# Reading an antibody interface with a tRNA-binding protein

The target is a tRNA-binding protein from Alphaproteobacteria, or possibly one domain of it. The binder, an antibody Fv with chains VH and VL, sits on a short helix and the neighbouring strands and loops. All structures and binding outcomes here are computed, not measured.

Target sequence: MPDFFDIELRVGEIVKAETFAEAKKPAYKLWINFGAALGIKTSSAQITSLYTTQMLIGKLVIAVTNLEPKQVGPFISEVLLLGVDGKNDGDIILIAPDDKADIGNRVH

Starting design: VH: EVQLVQSGAEVKKPGESLKISCKGSGYSFADYKIGWVRQMPGKGLEWMGIIEVYFSRTRYSPSFQGQVTISADKSISTAYLQWSSLKASDTAMYYCARLNAEIAGFDFWGQGTLVTVSS VL: DIQMTQSPSSLSASVGDRVTITCRASQSIDSFLNWYQQKPGKAPKLLIYAASSLQSGVPSRFSGSGSGTDFTLTISSLQPEDFATYYCQQSYSTPYTFGQGTKVEVK

Co-folded model of the target and the binder:
Amino acid sequence: MPDFFDIELRVGEIVKAETFAEAKKPAYKLWINFGAALGIKTSSAQITSLYTTQMLIGKLVIAVTNLEPKQVGPFISEVLLLGVDGKNDGDIILIAPDDKADIGNRVH
Amino acid sequence: EVQLVQSGAEVKKPGESLKISCKGSGYSFADYKIGWVRQMPGKGLEWMGIIEVYFSRTRYSPSFQGQVTISADKSISTAYLQWSSLKASDTAMYYCARLNAEIAGFDFWGQGTLVTVSS
Amino acid sequence: DIQMTQSPSSLSASVGDRVTITCRASQSIDSFLNWYQQKPGKAPKLLIYAASSLQSGVPSRFSGSGSGTDFTLTISSLQPEDFATYYCQQSYSTPYTFGQGTKVEVK
């Protein structure tokens, strides 16, 4: 088992969200602000069951920020959002901090 | 057709309460965020705050935190801006605007509500 | 908070002139910058989003450029309907602050 603290988990804020037409499964392209040091990072996320793009902008999220970027079609996914299963198959509920959390802060 | 229709002009006295409205139509209202913008006479635009309608969560500009209340009623596709006690300095035009996440910008605006607060 | 500074505060121009308005952010905002036009007594209208993308229905004489901290709105050949006040706005992080505005007046 990898040590939990070898994985960097940080608070981010979604600043842009688009449908990902090129994806094989329904997905969104996300641009996420992780503060001045890390800046904007991108993610491909299969979260279309419970969220529209319009619901996502401004949302606080928790993401893994220290994985190698992955090419997904024409899009690079740099971070991985944390989520849990919802009630129905394919439902993903995003994990988020309380609304006072500072962007860029590390989970500990 | 996307529209944001605001309530009519208001003339008030200092100390009175006020709640103005912004009704959205032609789109899925609950999915979008609604921002409020103040424009004092002869001055520029000031971002006041925003409501995440679906989650009923608000964020305020620091200058407006505790000065106004932003709310929404999803069942009638309406957002609100409210004062518990108006001041003469609240005299301004107030706009609501819809945030579009796919462009990261405010793509549709209400016509504005003029609020005049005078003795 | 990210401060947005526009220059100039006002300018006088004639129909047919090339008009340039600048906007500077107090920190990098990547390309998360919007431009709005406002005419007296009217609501603002989105012209440019993402620093350089033209909103639907906006004439091609309007263009935007820049990234990071320095941004420019250009009107290539000013038309009579372009006399208005122009605002930049960052959409990088809340509060989504506006510049103070640039009034474009008839010469």
């Amino acid at each position: 088992m990898p040590d939990f603290f070898d994985i960097e988990l940080r608070v981010g804020e979604i600043v842009k969200a688009e449908t990902f037409a090129e994806a094989k499964k329904p997905a969104y392209k996300l641009w996420i602000n992780f503060g001045a040091a890390l800046g904007i990072k991108t993610s491909s996320a299969q979260i279309t069951s419970l969220y529209t793009t319009q619901m996502l902008i401004g949302k606080l999220v928790i993401a893994v920020t220290n994985l190698e970027p992955k090419q997904v079609g024409p899009f690079i996914s740099e971070v991985l959002l944390l989520g849990v299963d919802g009630k129905n198959d394919g439902d993903i509920i995003l994990i988020a901090p309380d609304d006072k959390a500072d962007i860029g802060n590390r989970v500990h | 057709e996307v529209q944001l229709v605001q309530s009519g002009a208001e003339v008030k006295k200092p100390g009175e309460s006020l709640k103005i409205s912004c009704k959205g139509s032609g789109y899925s209202f609950a999915d979008y965020k609604i921002g409020w913008v103040r424009q004092m006479p002869g001055k520029g635009l000031e971002w006041m705050g925003i409501i995440e309608v679906y989650f009923s969560r608000t964020r305020y500009s620091p200058s407006f935190q505790g000065q106004v209340t932003i709310s929404a009623d999803k069942s009638i596709s309406t957002a609100y801006l409210q004062w518990s006690s108006l001041k003469a300095s609240d005299t301004a035009m107030y706009y609501c605007a819809r945030l579009n996440a796919e462009i990261a910008g405010f793509d549709f605006w209400g016509q504005g509500t003029l609020v005049t607060v005078s003795s | 908070d990210i401060q947005m500074t526009q220059s100039p505060s006002s300018l006088s121009a004639s129909v047919g002139d090339r008009v340039t308005i600048t906007c500077r952010a107090s920190q990098s905002i990547d390309s998360f910058l919007n431009w709005y036009q406002q005419k007296p007594g009217k609501a603002p209208k989105l012209l440019i989003y993402a620093a350089s993308s033209l909103q639907s229905g906006v004439p091609s004489r309007f263009s935007g450029s820049g990234s990071g901290t320095d941004f420019t709105l250009t009107i290539s050949s000013l038309q009579p309907e372009d006399f208005a006040t122009y605002y930049c706005q960052q959409s990088y992080s809340t509060p989504y602050t506006f510049g103070q505005g640039t009034k474009v007046e008839v010469k």

Numbering runs sequentially along each chain rather than following an antibody scheme. At the start, VH covers the target's helical T53, Q54 and M55 and loop residue I57, and reaches its strand residues E13 and A17. VL rests against target V15, K16, W31, N33 and I40.

## The CDR1 loops and CDR-H3

The first variant combines VH D31E with VL D30L. VH D31 lies against target M55 and shares a backbone hydrogen bond with it, while VL D30 only grazes target I40. Predicted affinity falls sharply. No reliable binding pose emerges, and neither mutation can be blamed alone.

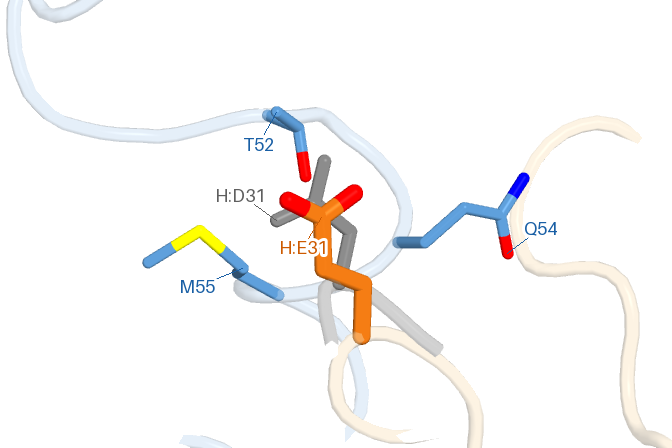
VH D31E near target T52, Q54 and M55, with the old side chain gray, the new one orange and target residues blue. Only one of the repeated predictions is pictured each time, with dashes for its possible hydrogen bonds; only those that persist from model to model count as bonds in the text.

VH F106L changes a CDR-H3 residue with no consistent target contact. The variant ranks far worse than the starting design, and its placement is uncertain. Contacts do not explain this, though the aromatic ring may support the loop from within.

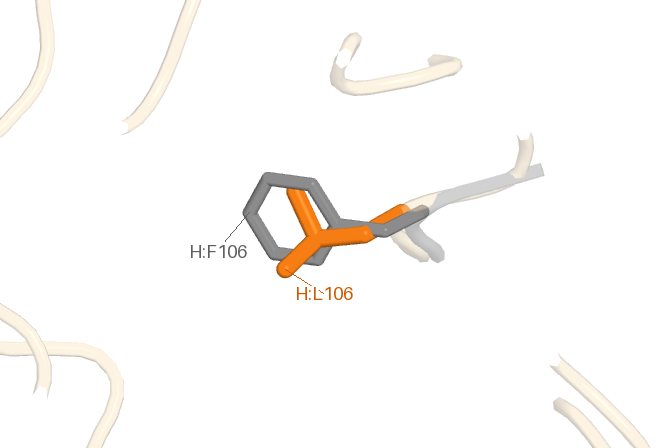
VH F106L, with no target residue close enough to draw.

VH A104I enlarges a CDR-H3 residue that brushes target V15 and I57. The predicted effect is strongly negative, with no dependable pose. A branched side chain may need more room than this position offers.

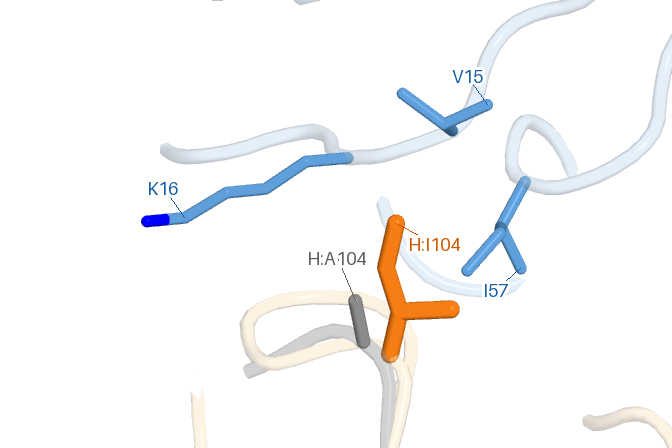
VH A104I, laid onto the earlier design's pose, near target V15, K16 and I57.

VH E102Q removes the charge from a CDR-H3 residue that touches and hydrogen-bonds to target T53. The modelled interaction gets much weaker, and the complex is poorly defined. Glutamine keeps roughly the same shape, which suggests that the charge matters.

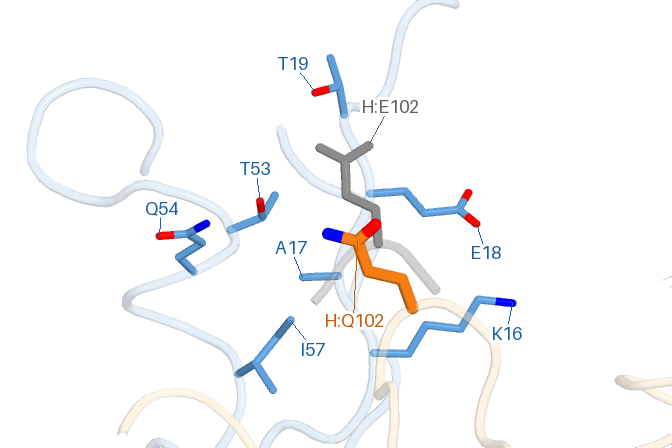
VH E102Q among target K16, E18, T53 and Q54.

VH L99I/A101V alters two CDR-H3 residues lying against target I57. VH A101 also touches target Q54, and its backbone hydrogen-bonds to target A17 and Q54. Predicted affinity drops steeply, and no trustworthy pose remains. Both new side chains branch next to the backbone and could distort a close fit, but their effects cannot be separated.

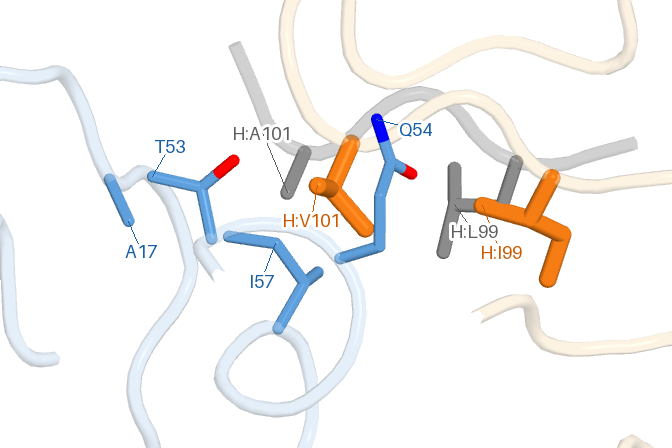
VH L99I/A101V beside target A17, T53, Q54 and I57.

VH E102F/VL F32M replaces both the glutamate bonded to target T53 and the CDR-L1 ring nestled among target V15, K16, W31 and I40. This variant is predicted to bind far more weakly, with no settled orientation. Losing either the polar contact or the broad aromatic surface could be responsible.

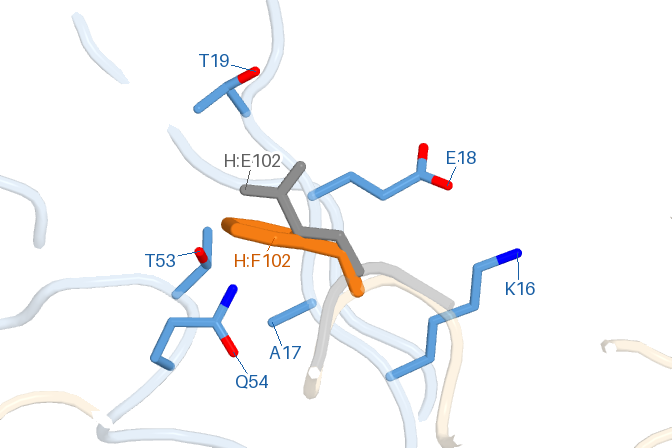
VH E102F, laid onto the earlier design's pose, near target K16, E18, T53 and Q54.

## CDR-H1 along the target helix

VH D31K, still made on the starting design, reverses the charge of the residue that touches target M55 and bonds to its backbone. It ranks worse. VH K31 now touches target T52, and VL D30 settles against target I40, but these gains apparently do not repay the lost contacts with target M55.

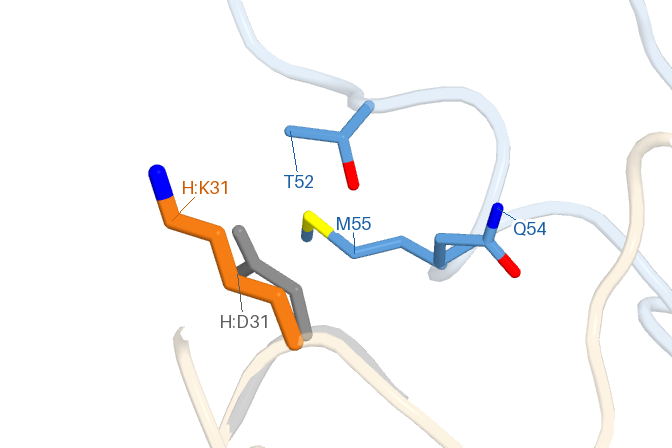
VH D31K beside target T52, Q54 and M55.

VH K33N replaces a lysine that leans on target I57 and hydrogen-bonds to the backbone of target M55 and I57. Predicted affinity rises greatly, making this the best design so far. VH N33 keeps only the bond to target I57. Elsewhere, VH F55 gains packing against target Y51 and M55, and the VL Y92 backbone bonds to target N33. The shorter, neutral side chain probably lets the surrounding loops seat more closely.

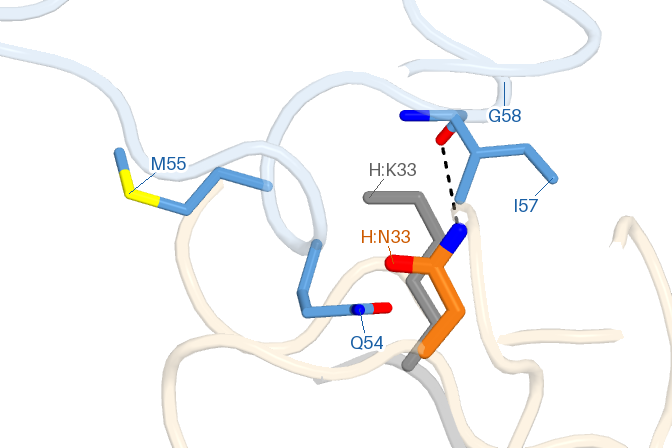
VH K33N beside target Q54, M55, I57 and G58.

VH Y32H/Y54I exchanges two tyrosines: VH Y32 in CDR-H1 rests on target Q54, and VH Y54 in CDR-H2 on target M55. Against the best design so far, the predicted effect is strongly negative. The pose becomes unreliable, perhaps because one or both smaller side chains cover the helix less well.

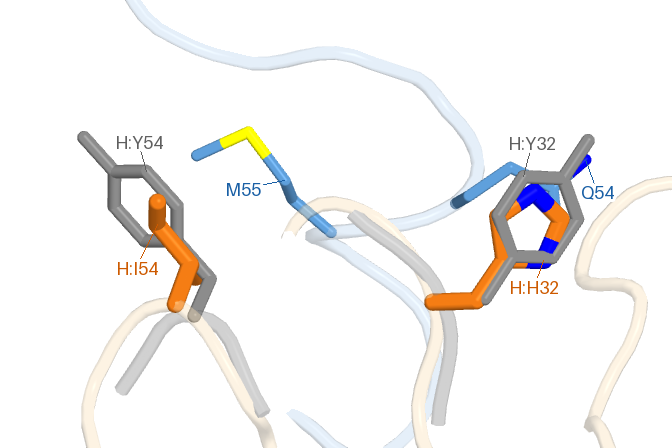
VH Y32H/Y54I next to target Q54 and M55.

## The target strands

VH V53I/VL Y96K changes a CDR-H2 residue without lasting target contact and a CDR-L3 tyrosine that skims target E13. The variant is predicted to bind more tightly, and both mutations are carried forward. VL K96 forms a salt bridge with target E13, and VL T94 gains a hydrogen bond to the same glutamate. Charge pairing is a plausible reason, although VH I53, still without steady contact, could help indirectly.

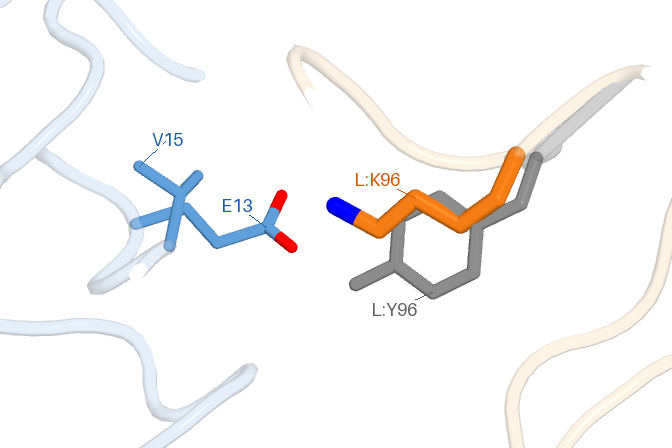
VL Y96K near target E13 and V15.

VH R59S/VL F32E removes a CDR-H2 salt bridge to target E13 and puts an acid in place of the ring against target V15, K16, W31 and I40. It ranks far worse and yields no credible pose. The lost charge pair, a carboxylate on a largely nonpolar patch, or both could account for this.

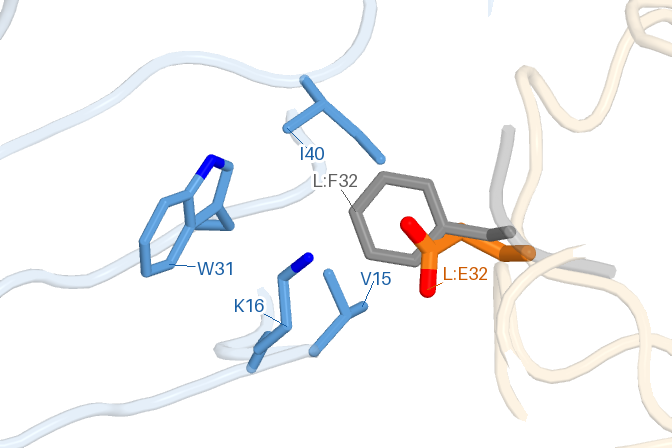
VL F32E among target V15, K16, W31 and I40.

## CDR-H2 and CDR-H3 around the helix and adjoining loop

VH Y54G strips away the side chain resting on target M55. The modelled interaction gets weaker. Glycine makes no stable contact, VH D31 loses its packing against target M55, and VH R57 loses its packing against target L60. The tyrosine therefore seems to steady its neighbours too.

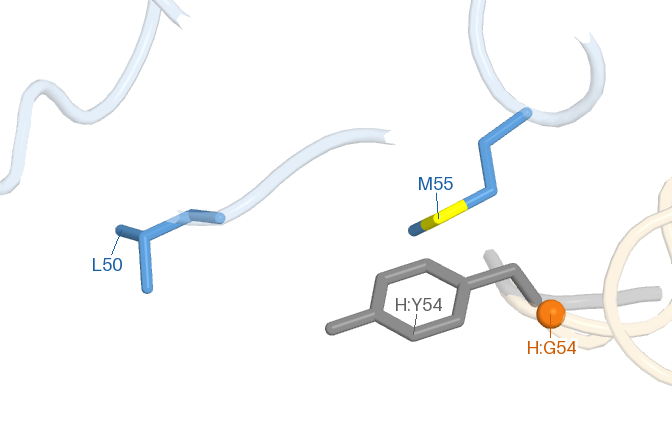
VH Y54G near target L50 and M55.

VH N100F swaps the CDR-H3 asparagine that hydrogen-bonds to target Q54 for an aromatic ring. Predicted affinity falls a long way, and the Fv cannot be placed with confidence. Phenylalanine has no polar side-chain group and may also crowd the helix.

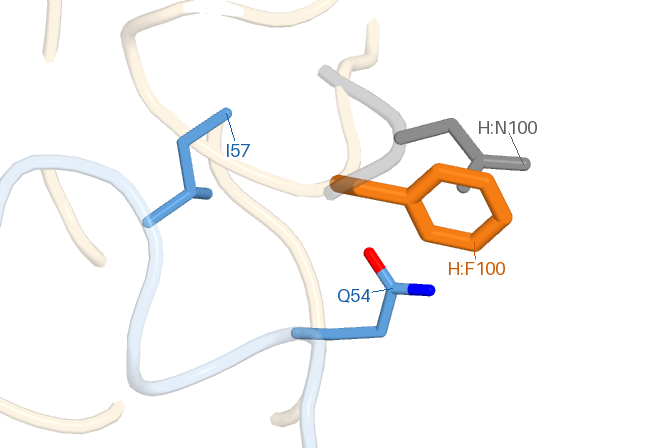
VH N100F, laid onto the earlier design's pose, beside target Q54 and I57.

VH E52N shortens and neutralizes a CDR-H2 residue lying against target G58. The predicted effect is positive, and this becomes the best design so far. VH N52 hydrogen-bonds to the backbone of target M55 and I57, and VL Y92 to that of target I40. An amide can donate hydrogen bonds to backbone carbonyls, which a carboxylate cannot. That advantage appears to outweigh a cost: VL T94 and K96 lose their bonds to target E13.

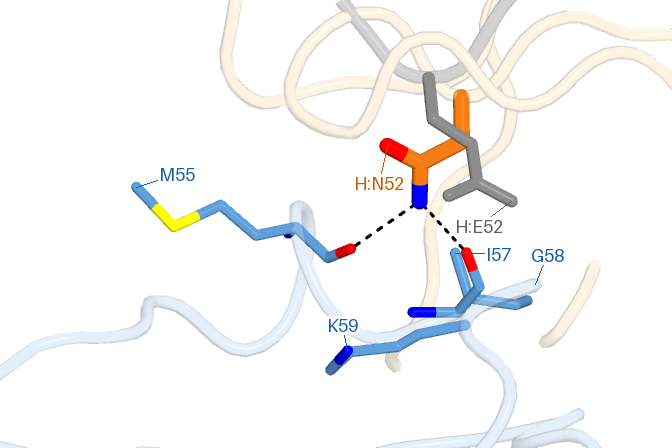
VH E52N beside target M55, I57, G58 and K59.

VH N52F/E102Q replaces that backbone-binding asparagine along with the glutamate that now touches target E18 and T53 and bonds to the latter. The variant ranks far worse. VH F52 lies against target I57 and G58 without the hydrogen bonds, while VH Q102 still touches target E18 and bonds to target T53. The lost backbone bonds may matter, but VH E102Q was damaging alone earlier, so either mutation could contribute.

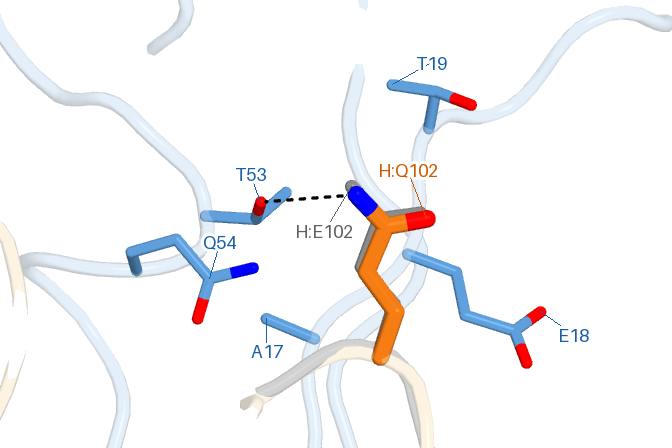
VH E102Q near target A17, E18, T19, T53 and Q54.

VH A101Q lengthens the alanine tucked against target Q54 and I57, whose backbone bonds to target A17 and Q54. Binding is predicted to be much weaker, with no well-defined pose. Together with the earlier variant carrying valine here, this suggests there is little room beyond a methyl group.

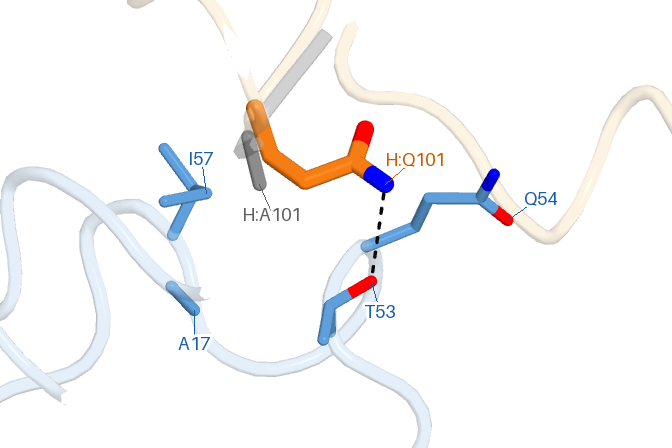
VH A101Q beside target A17, T53, Q54 and I57.

VH Y54D substitutes an acid for the tyrosine on target M55. Predicted affinity falls sharply. VH D54 hardly reaches the methionine, and VH F55 loses its packing there too. Since glycine cost less, albeit in an earlier design, a charge beside this nonpolar side chain may add to the penalty of losing the ring.

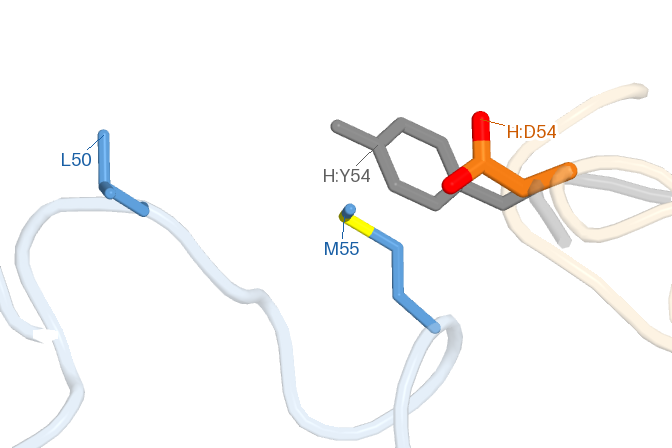
VH Y54D near target L50 and M55.

## The whole interface

The best design overall carries VH K33N/E52N/V53I and VL Y96K. It ranks far better than the start, and its interface is predicted with confidence.

Final design: VH: EVQLVQSGAEVKKPGESLKISCKGSGYSFADYNIGWVRQMPGKGLEWMGIINIYFSRTRYSPSFQGQVTISADKSISTAYLQWSSLKASDTAMYYCARLNAEIAGFDFWGQGTLVTVSS VL: DIQMTQSPSSLSASVGDRVTITCRASQSIDSFLNWYQQKPGKAPKLLIYAASSLQSGVPSRFSGSGSGTDFTLTISSLQPEDFATYYCQQSYSTPKTFGQGTKVEVK

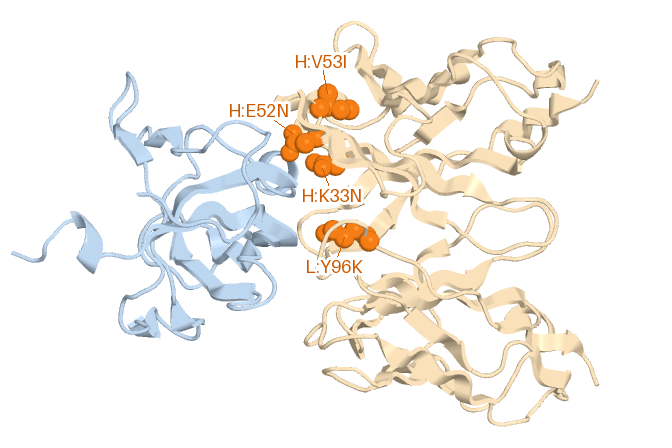
The final complex, with the target pale blue, the binder pale orange and side chains that differ from the start as orange spheres.

The predictions favor short, neutral amides at VH 33 and 52, hydrogen-bonding to the target backbone around M55 and I57. Along the target helix, they favor keeping VH D31 and an aromatic ring at VH 54, with VH Y32 and F55 adding packing. In CDR-H3, they favor alanines at VH 101 and 104, asparagine at VH 100 for target Q54, glutamate at VH 102 by target T53, and phenylalanine at VH 106.

On the strands, where the evidence comes from paired mutations, the preferred design keeps aromatic VL F32 on the patch around target W31 and positive VH R59 at target E13. VL K96 is retained, though its salt bridge does not persist.

The predictions argue against adding bulk to CDR-H3, neutralizing VH E102, trading hydrogen-bonding side chains for nonpolar ones, and replacing contacting rings with acids.